Reshaping a small helical binder against a Bacteroides cupin

The target is a cupin from Bacteroides, possibly one domain of a larger protein: MTQKVEFFKELIYNDQHVAVKVMMETQCSKEIRILFKEGQSMREHQTDFPITVQILKGSIEFGVGAAKHLLNEGDMIALDPKTPHDLLALTQSIVRLSLSKEDSVGRVLKVIE

The starting design is a 64-residue minibinder: MDVEKMSLEDLMEALRELSGDEAAAQNLIFEYMDAHPAVRRFAEHDGGYVEVIVLLMEEARRRQ

Computed backbone of the complex, before any changes:
Amino acid sequence: MTQKVEFFKELIYNDQHVAVKVMMETQCSKEIRILFKEGQSMREHQTDFPITVQILKGSIEFGVGAAKHLLNEGDMIALDPKTPHDLLALTQSIVRLSLSKEDSVGRVLKVIE
Amino acid sequence: MDVEKMSLEDLMEALRELSGDEAAAQNLIFEYMDAHPAVRRFAEHDGGYVEVIVLLMEEARRRQ
Repeated sequence: MTQKVEFFKELIYNDQHVAVKVMMETQCSKEIRILFKEGQSMREHQTDFPITVQILKGSIEFGVGAAKHLLNEGDMIALDPKTPHDLLALTQSIVRLSLSKEDSVGRVLKVIE
Repeated sequence: MDVEKMSLEDLMEALRELSGDEAAAQNLIFEYMDAHPAVRRFAEHDGGYVEVIVLLMEEARRRQ
């Protein structure tokens, strides 16, 4: 099945936190758009599955442990599983996150229940 | 209701009531994660914040 999405349509930023939307789900991945206002951040976290992050617009200071990577428009970074990272938007930014589909809601629900 | 006292069912109902206001729904999930240490820890160490948000929004839609 062929899917098409438009990452630059309906850009609704959130004043209090980053704005997250699943743009596409394939057999292998979820393709997620994250909208940052200037100065918004995501505090340090890690995932159990590999991810890739691409800056579609703007600039992000991308932390990996003690290292800082300045990612500008078009830049991409790939992270192995269990790699701690954080993000800070230096300008208003549009970010693509590709998540492996090996995770599931069942893992989250077990923690809540 | 205090977010820290919300059960999963309470969260799912609240998310359904916020249908059409994605900013408000996602803000509630951020608050829920902060108020529930086990969920916050999962987001920080295992699943990531974005994944938790996405999965909880999907679960709320599934339960409608």

The binder's fourth helix lies against a hydrophobic patch that includes the target's Val20, Val22, Ile32, Met42 and Leu97. Its second helix meets the target's loop from Asn14 to His17, and its third follows the loop from Arg43 to Asp48. Several binder side chains also gather around a target helix carrying Val108, Leu109 and Ile112.

Every structure and effect here is computed, with outcomes judged at the modelled interface, and none is measured. Each mutant is made from the best design so far, the baseline, and compared with it. Substitutions are always in the binder, and the residues they touch belong to the target.

The first mutant has histidine in place of both Glu44, which forms a salt bridge with the target's Arg43, and Glu51, which sits against the similarly charged Asp103. Predicted binding is essentially unaffected, so the baseline stays. His44 trades the salt bridge for a hydrogen bond to the target's backbone, while His51 rests on Phe49, Leu99 and Asp103. A lost attraction and a relieved repulsion may cancel.

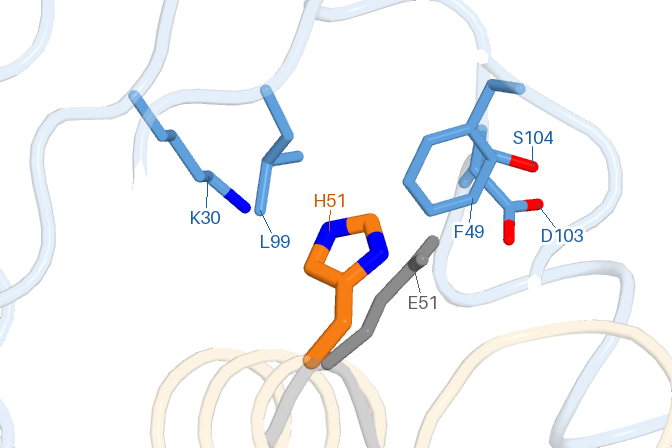
Histidine in place of Glu51 near the target's Phe49, Leu99 and Asp103, with the old side chain gray, the new one orange and target residues blue. Each close-up shows one of several predicted models, with close polar atoms joined by dashes; the description keeps to bonds found in a majority of the models.

Next come valine in place of Leu8, methionine in place of Phe30 and serine in place of Asp34. The originals touch the target's Leu109, Ile112 and Glu113, its His17, and its Arg43, respectively. Predicted binding declines. The mutant has no reliable placement on the target, so there are no contacts to explain the loss.

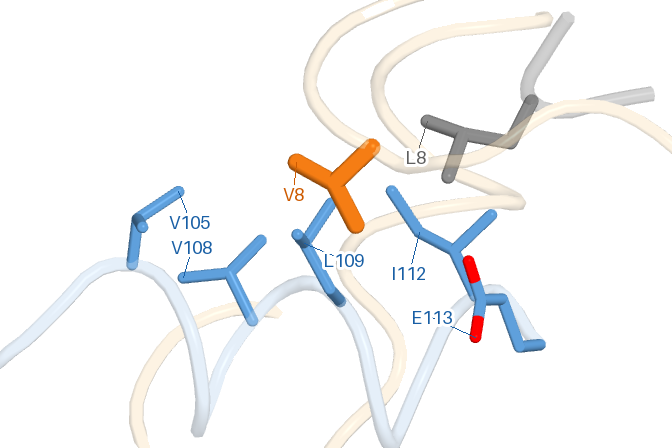
Valine in place of Leu8, overlaid on the earlier pose beside the target's Leu109, Ile112 and Glu113.

The binder is altered by glutamine in place of Glu59, which leans on the target's Val105 and Leu109. Its modelled grip stays about as it was, and the baseline stands. Gln59 still reaches Leu109, suggesting that the charge matters little here.

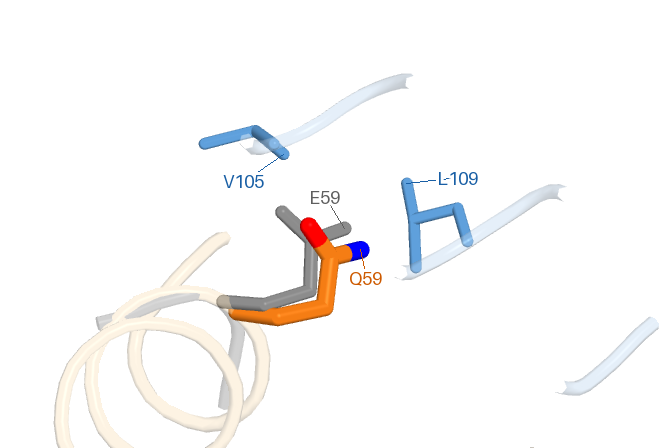
Glutamine in place of Glu59, with the target's Val105 and Leu109.

Here asparagine goes in place of Ala23, which touches the target's Asn14, and tryptophan in place of Phe30, which touches His17. Predicted binding is enhanced, and this becomes the baseline. Asn23 adds a hydrogen bond to the backbone of Tyr13, and the larger Trp30 ring reaches Met42 as well as His17. Either could be responsible.

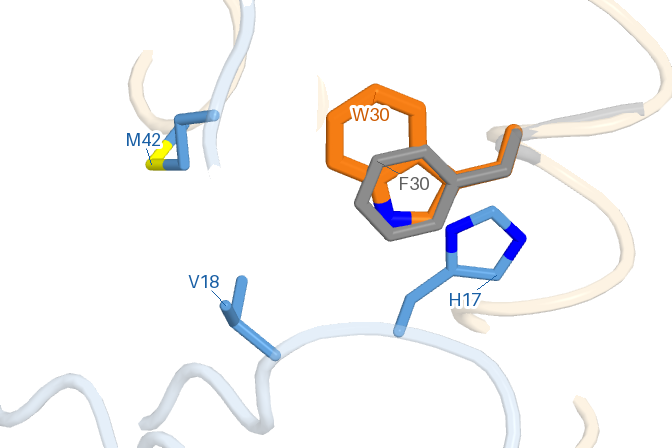
Tryptophan in place of Phe30, with the target's His17, Val18 and Met42.

The binder's Gln26 rests on the target's Val20 and hydrogen-bonds to its backbone. With arginine in place of Gln26, predicted binding falls sharply. Arginine keeps both interactions, so the local contacts do not explain the drop.

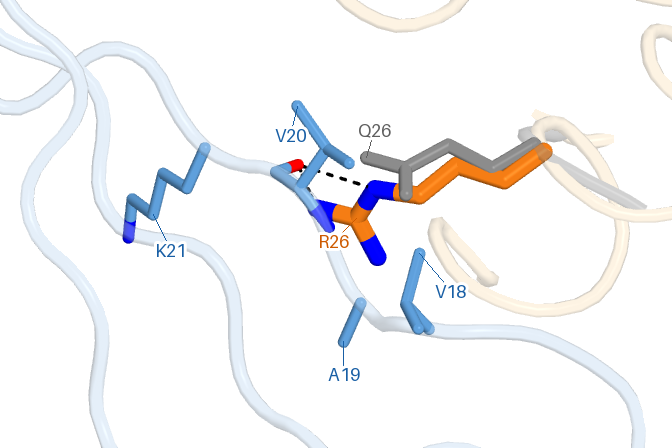
Arginine in place of Gln26, beside the target's Val18 to Lys21.

Another mutant has alanine in place of Gly47, which only grazes the target's Gln46, Thr47 and Asp103. The modelled grip tightens, and alanine joins the baseline. It makes no new contact. Alanine favors helices more than glycine does, so it may steady the end of the third helix.

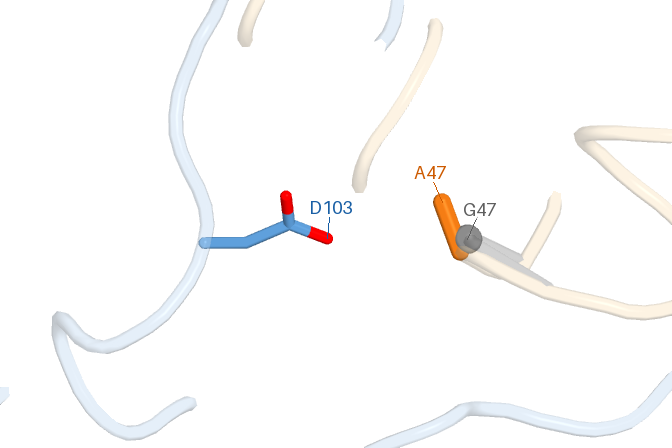
Alanine in place of Gly47, near the target's Asp103.

Now methionine goes in place of Val39, leucine in place of Arg40 and serine in place of Glu51. Val39 touches the target's Ile112, Arg40 sits near Arg43, and Glu51 lies on Leu99 near Asp103. Predicted binding is greatly diminished. Although two like-charge pairings are removed, no dependable complex emerges, and the cause cannot be assigned.

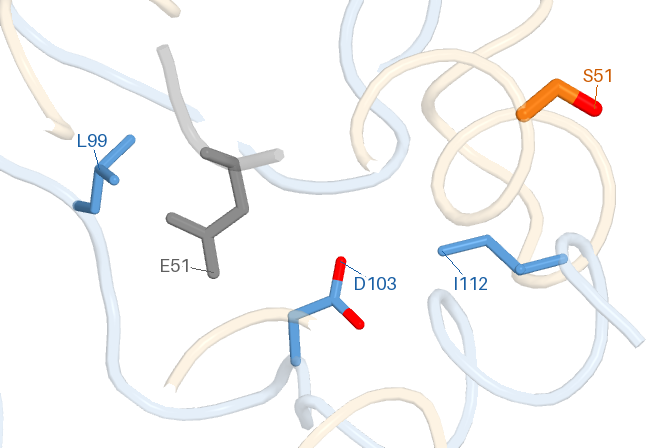
Serine in place of Glu51, overlaid on the earlier pose with the target's Leu99, Asp103 and Ile112.

The next mutant puts proline in place of Asn23, histidine in place of Gln26 and tyrosine in place of Trp30. The first two originals bond to the target's backbone at Tyr13 and Val20, and the third rests on His17. Predicted binding declines steeply, with no trustworthy pose. Proline cannot donate a hydrogen bond and can distort a helix, but it is only one of three suspects.

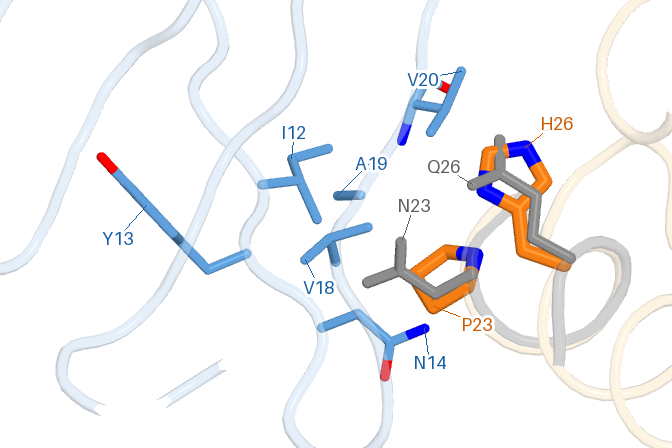
Histidine in place of Gln26 and proline in place of Asn23, near the target's Tyr13, Asn14 and Val20.

The binder is altered by arginine in place of Glu17, arginine in place of Glu51 and glutamate in place of Leu55. Glu17 has no lasting contact, Glu51 lies by the target's Leu99 and Asp103, and Leu55 touches Ser104, Val105 and Val108. The modelled grip tightens greatly, and all three enter the baseline. Arg51 forms a salt bridge with Asp103 and lies along Phe49, Leu99 and Val105. Glu55 hydrogen-bonds to the backbone of Val108, where a helix begins and amide groups are typically exposed. Arg17 still has no steady partner. The other two look the likelier contributors, though none is tested alone.

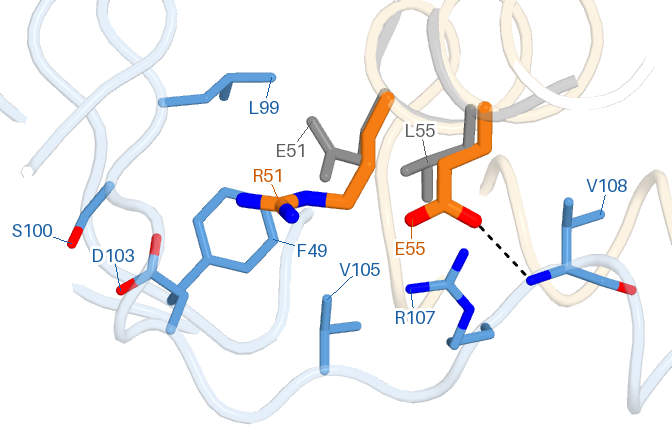
Arginine in place of Glu51 and glutamate in place of Leu55, with the target's Phe49, Leu99, Asp103 and Val108.

Here aspartate is examined in place of Asn27, which hydrogen-bonds to the target's Asn14 and touches Gln16 and His17. Predicted binding is about the same, so asparagine stays. Aspartate keeps all these contacts, probably because its shape is so similar.

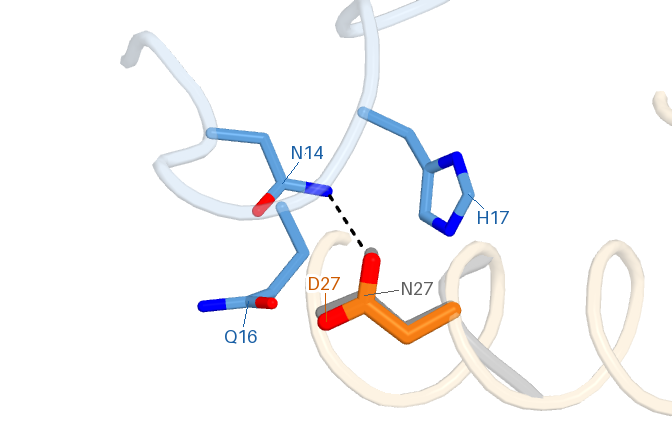
Aspartate in place of Asn27, with the target's Asn14, Gln16 and His17.

When glutamine is introduced in place of Leu8, which lies on the target's Leu109, Ile112 and Glu113, predicted binding holds steady, and leucine is retained. Gln8 still touches Leu109 and Ile112 and bonds to the backbone of Leu109, perhaps compensating for its polarity. The binder's Arg51 loses its salt bridge too, hinting that this bridge is dispensable.

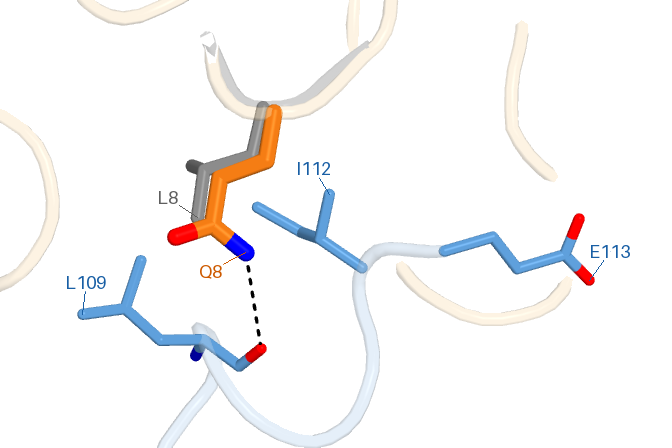
Glutamine in place of Leu8, with the target's Leu109, Ile112 and Glu113.

Serine then goes in place of both Asn27, on the target's Asn14 loop, and Asp46, which pairs backbone to backbone with Asp48 despite their like charges. The modelled grip loosens greatly. Ser46 keeps the pairing and adds hydrogen bonds to Asp48 and Arg107. Ser27 still bonds to Asn14 but leaves Gln16 and His17, a possible cost, though the two effects cannot be separated.

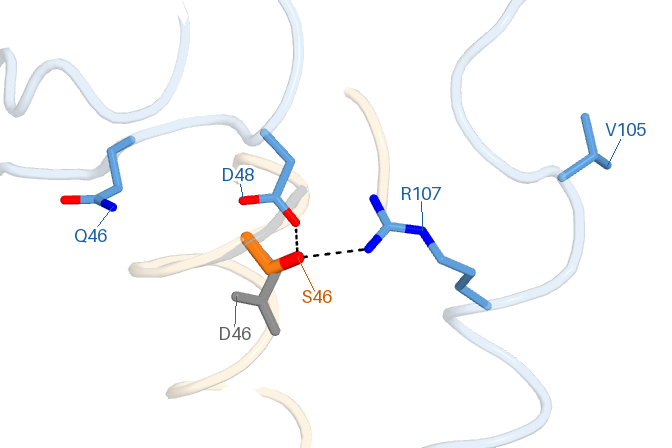
Serine in place of Asp46, with the target's Gln46, Asp48 and Arg107.

Histidine is examined in place of Gly48, a loop residue that brushes the target's His45, Gln46 and Thr47. Predicted binding is diminished. His48 bonds to His45 and reaches Thr47 and Leu97, so added contacts are no guarantee of a gain. The turn may need glycine's backbone freedom.

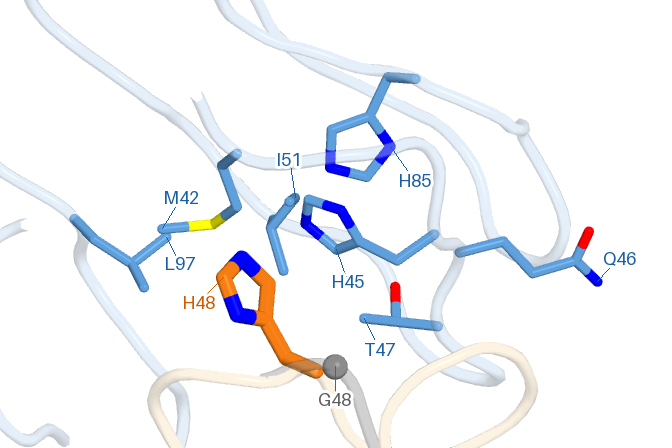
Histidine in place of Gly48, among the target's His45, Thr47 and Leu97.

The next mutant carries glutamine in place of Asn23, tyrosine in place of Arg51 and aspartate in place of Glu55. The originals engage the target's Tyr13, Asp103 and Val108, respectively. Predicted binding declines. Gln23 keeps its contacts, and Asp55 bonds to the backbone from Gly106 to Val108. Tyr51 still covers Phe49 and Leu99 but loses Val105 and the salt bridge, which may contribute.

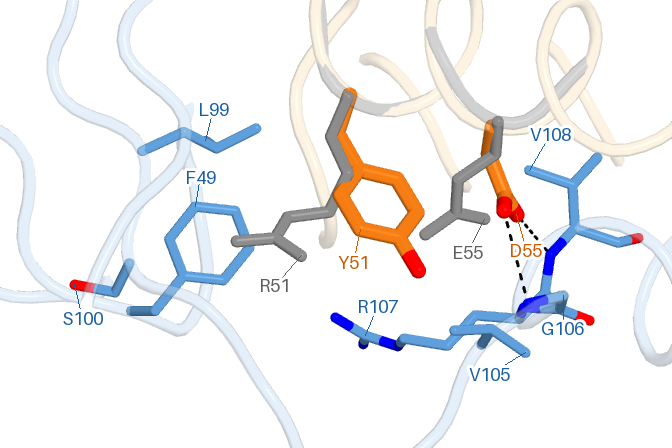
Tyrosine in place of Arg51 and aspartate in place of Glu55, with the target's Phe49, Leu99 and Gly106 to Val108.

The binder is altered by proline in place of Glu58, which forms a salt bridge with the target's Lys30 near Glu25, and histidine in place of Arg62, which has no steady partner. The modelled grip is much looser. Neither new residue holds the target, and the binder's Val50 and Glu59 lose Val20 and Leu109. Proline plausibly disrupts the fourth helix.

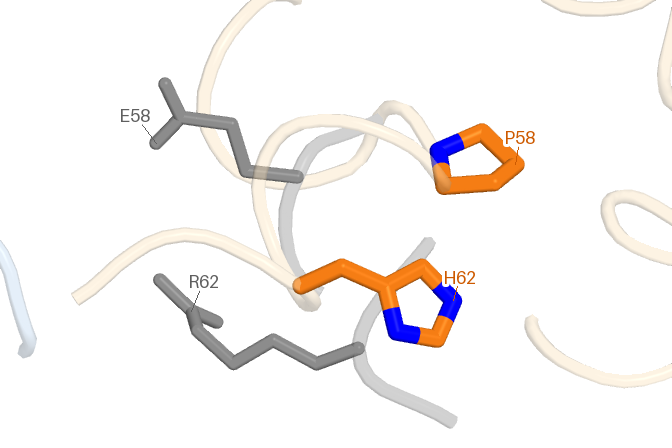
Proline in place of Glu58 and histidine in place of Arg62, with the old binder overlaid on the new pose and no target residue near enough to draw.

Here tyrosine goes in place of Val52, which sits against the target's Val108. Predicted binding is greatly diminished. Tyr52 finds no steady contact, and the binder's Leu8 and Tyr32 lose Leu109 and Ile112, respectively. The ring is probably too bulky and displaces the surrounding packing.

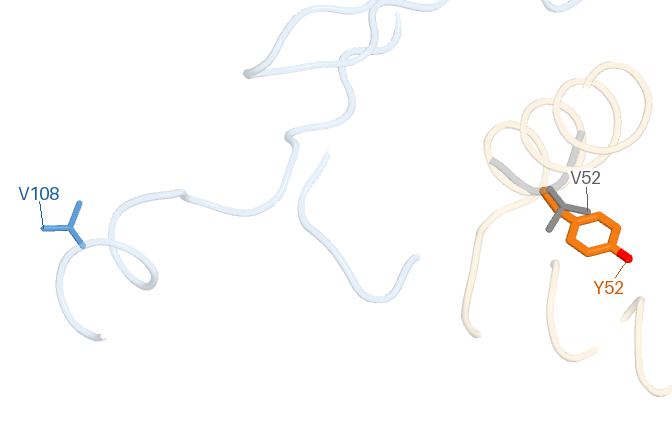
Tyrosine in place of Val52, with the target's Val108.

When aspartate is introduced in place of Gln26, the partner of the target's Val20, predicted binding declines. Asp26 keeps the backbone hydrogen bond, but both it and the binder's Val50 stop packing against Val20. The bond alone seems insufficient.

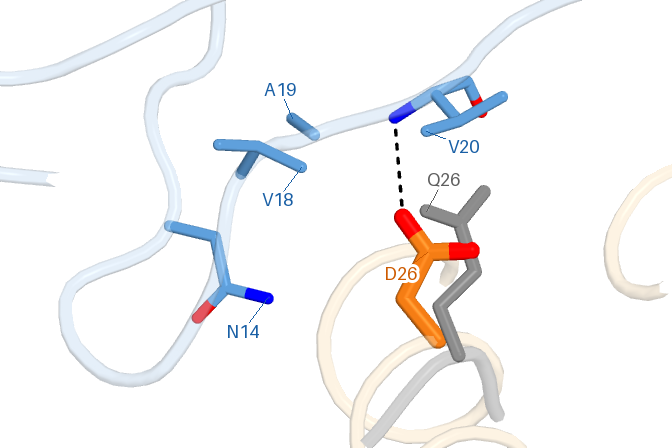
Aspartate in place of Gln26, with the target's Asn14 and Val18 to Val20.

Another mutant has tyrosine in place of Gln26 and lysine in place of Asn27, which hold the target's Val20 and Asn14 loop. The modelled grip loosens sharply. Tyr26 touches Val20 and Lys21 without the hydrogen bond, Lys27 hardly meets the loop, and the binder's Asn23 lets go as well. Larger side chains seem to unseat this helix.

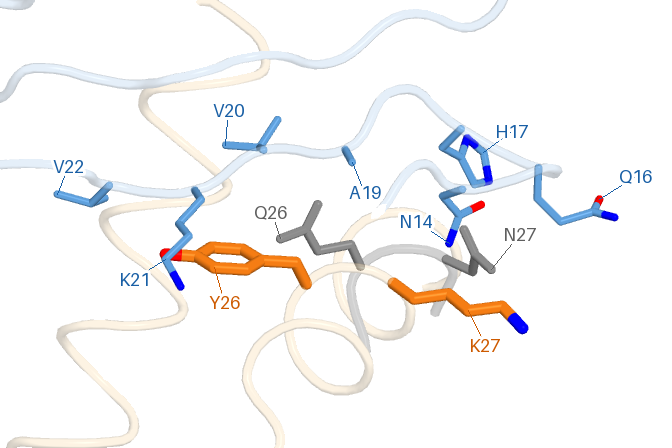
Tyrosine in place of Gln26 and lysine in place of Asn27, with the target's Asn14, Gln16, Val20 and Lys21.

Valine in place of Gln26, again at the target's Val20, is examined with tyrosine in place of His45, which skims Gln46 and Asp48. Predicted binding is diminished. Tyr45 settles on Gln46, but Val26 loses the hydrogen bond and scarcely reaches Val20, the likelier cause.

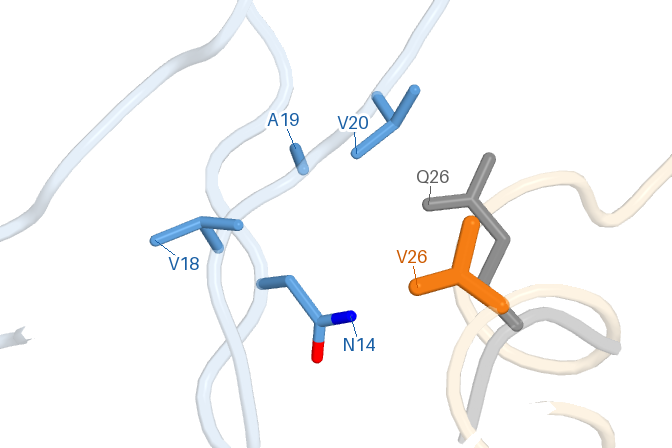
Valine in place of Gln26, with the target's Asn14 and Val18 to Val20.

The best design overall carries Arg17, Asn23, Trp30, Ala47, Arg51 and Glu55. It is predicted to bind far better than the start, with a confidently modelled interface: MDVEKMSLEDLMEALRRLSGDENAAQNLIWEYMDAHPAVRRFAEHDAGYVRVIVELMEEARRRQ

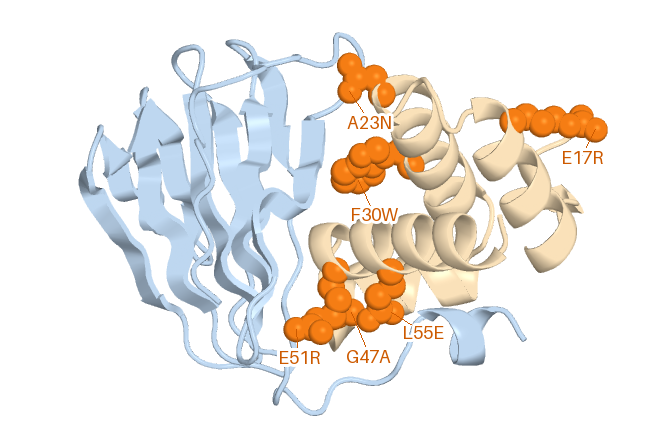
The final complex, with the target pale blue, the binder pale orange and side chains that differ from the start as orange spheres.

The predictions favor a binder that covers the target's hydrophobic strands with compact side chains at binder positions 50, 53 and 54, and surrounds its Val108 to Ile112 helix with Leu8, Tyr32, Phe42, Val52 and Leu56. Along the second helix they favor glutamine at 26, which outperforms every replacement tried, and asparagine or aspartate at 27. Asparagine at 23 and tryptophan at 30 are favored as a pair.

Near the target's Asp103 and Val108, the preferred combination is a long, positive side chain at binder position 51 and glutamate at 55, which arrive together with Arg17. Acidic residues at 34, 44 and 58 meet the target's Arg43 and Lys30, and the binder's turn does best with alanine at 47 and glycine at 48. Glutamine is tolerated at 8 and 59. The predictions argue against bulk at 48 and 52, against losing the loop packing at 27 and, less directly, against proline in the contacting helices.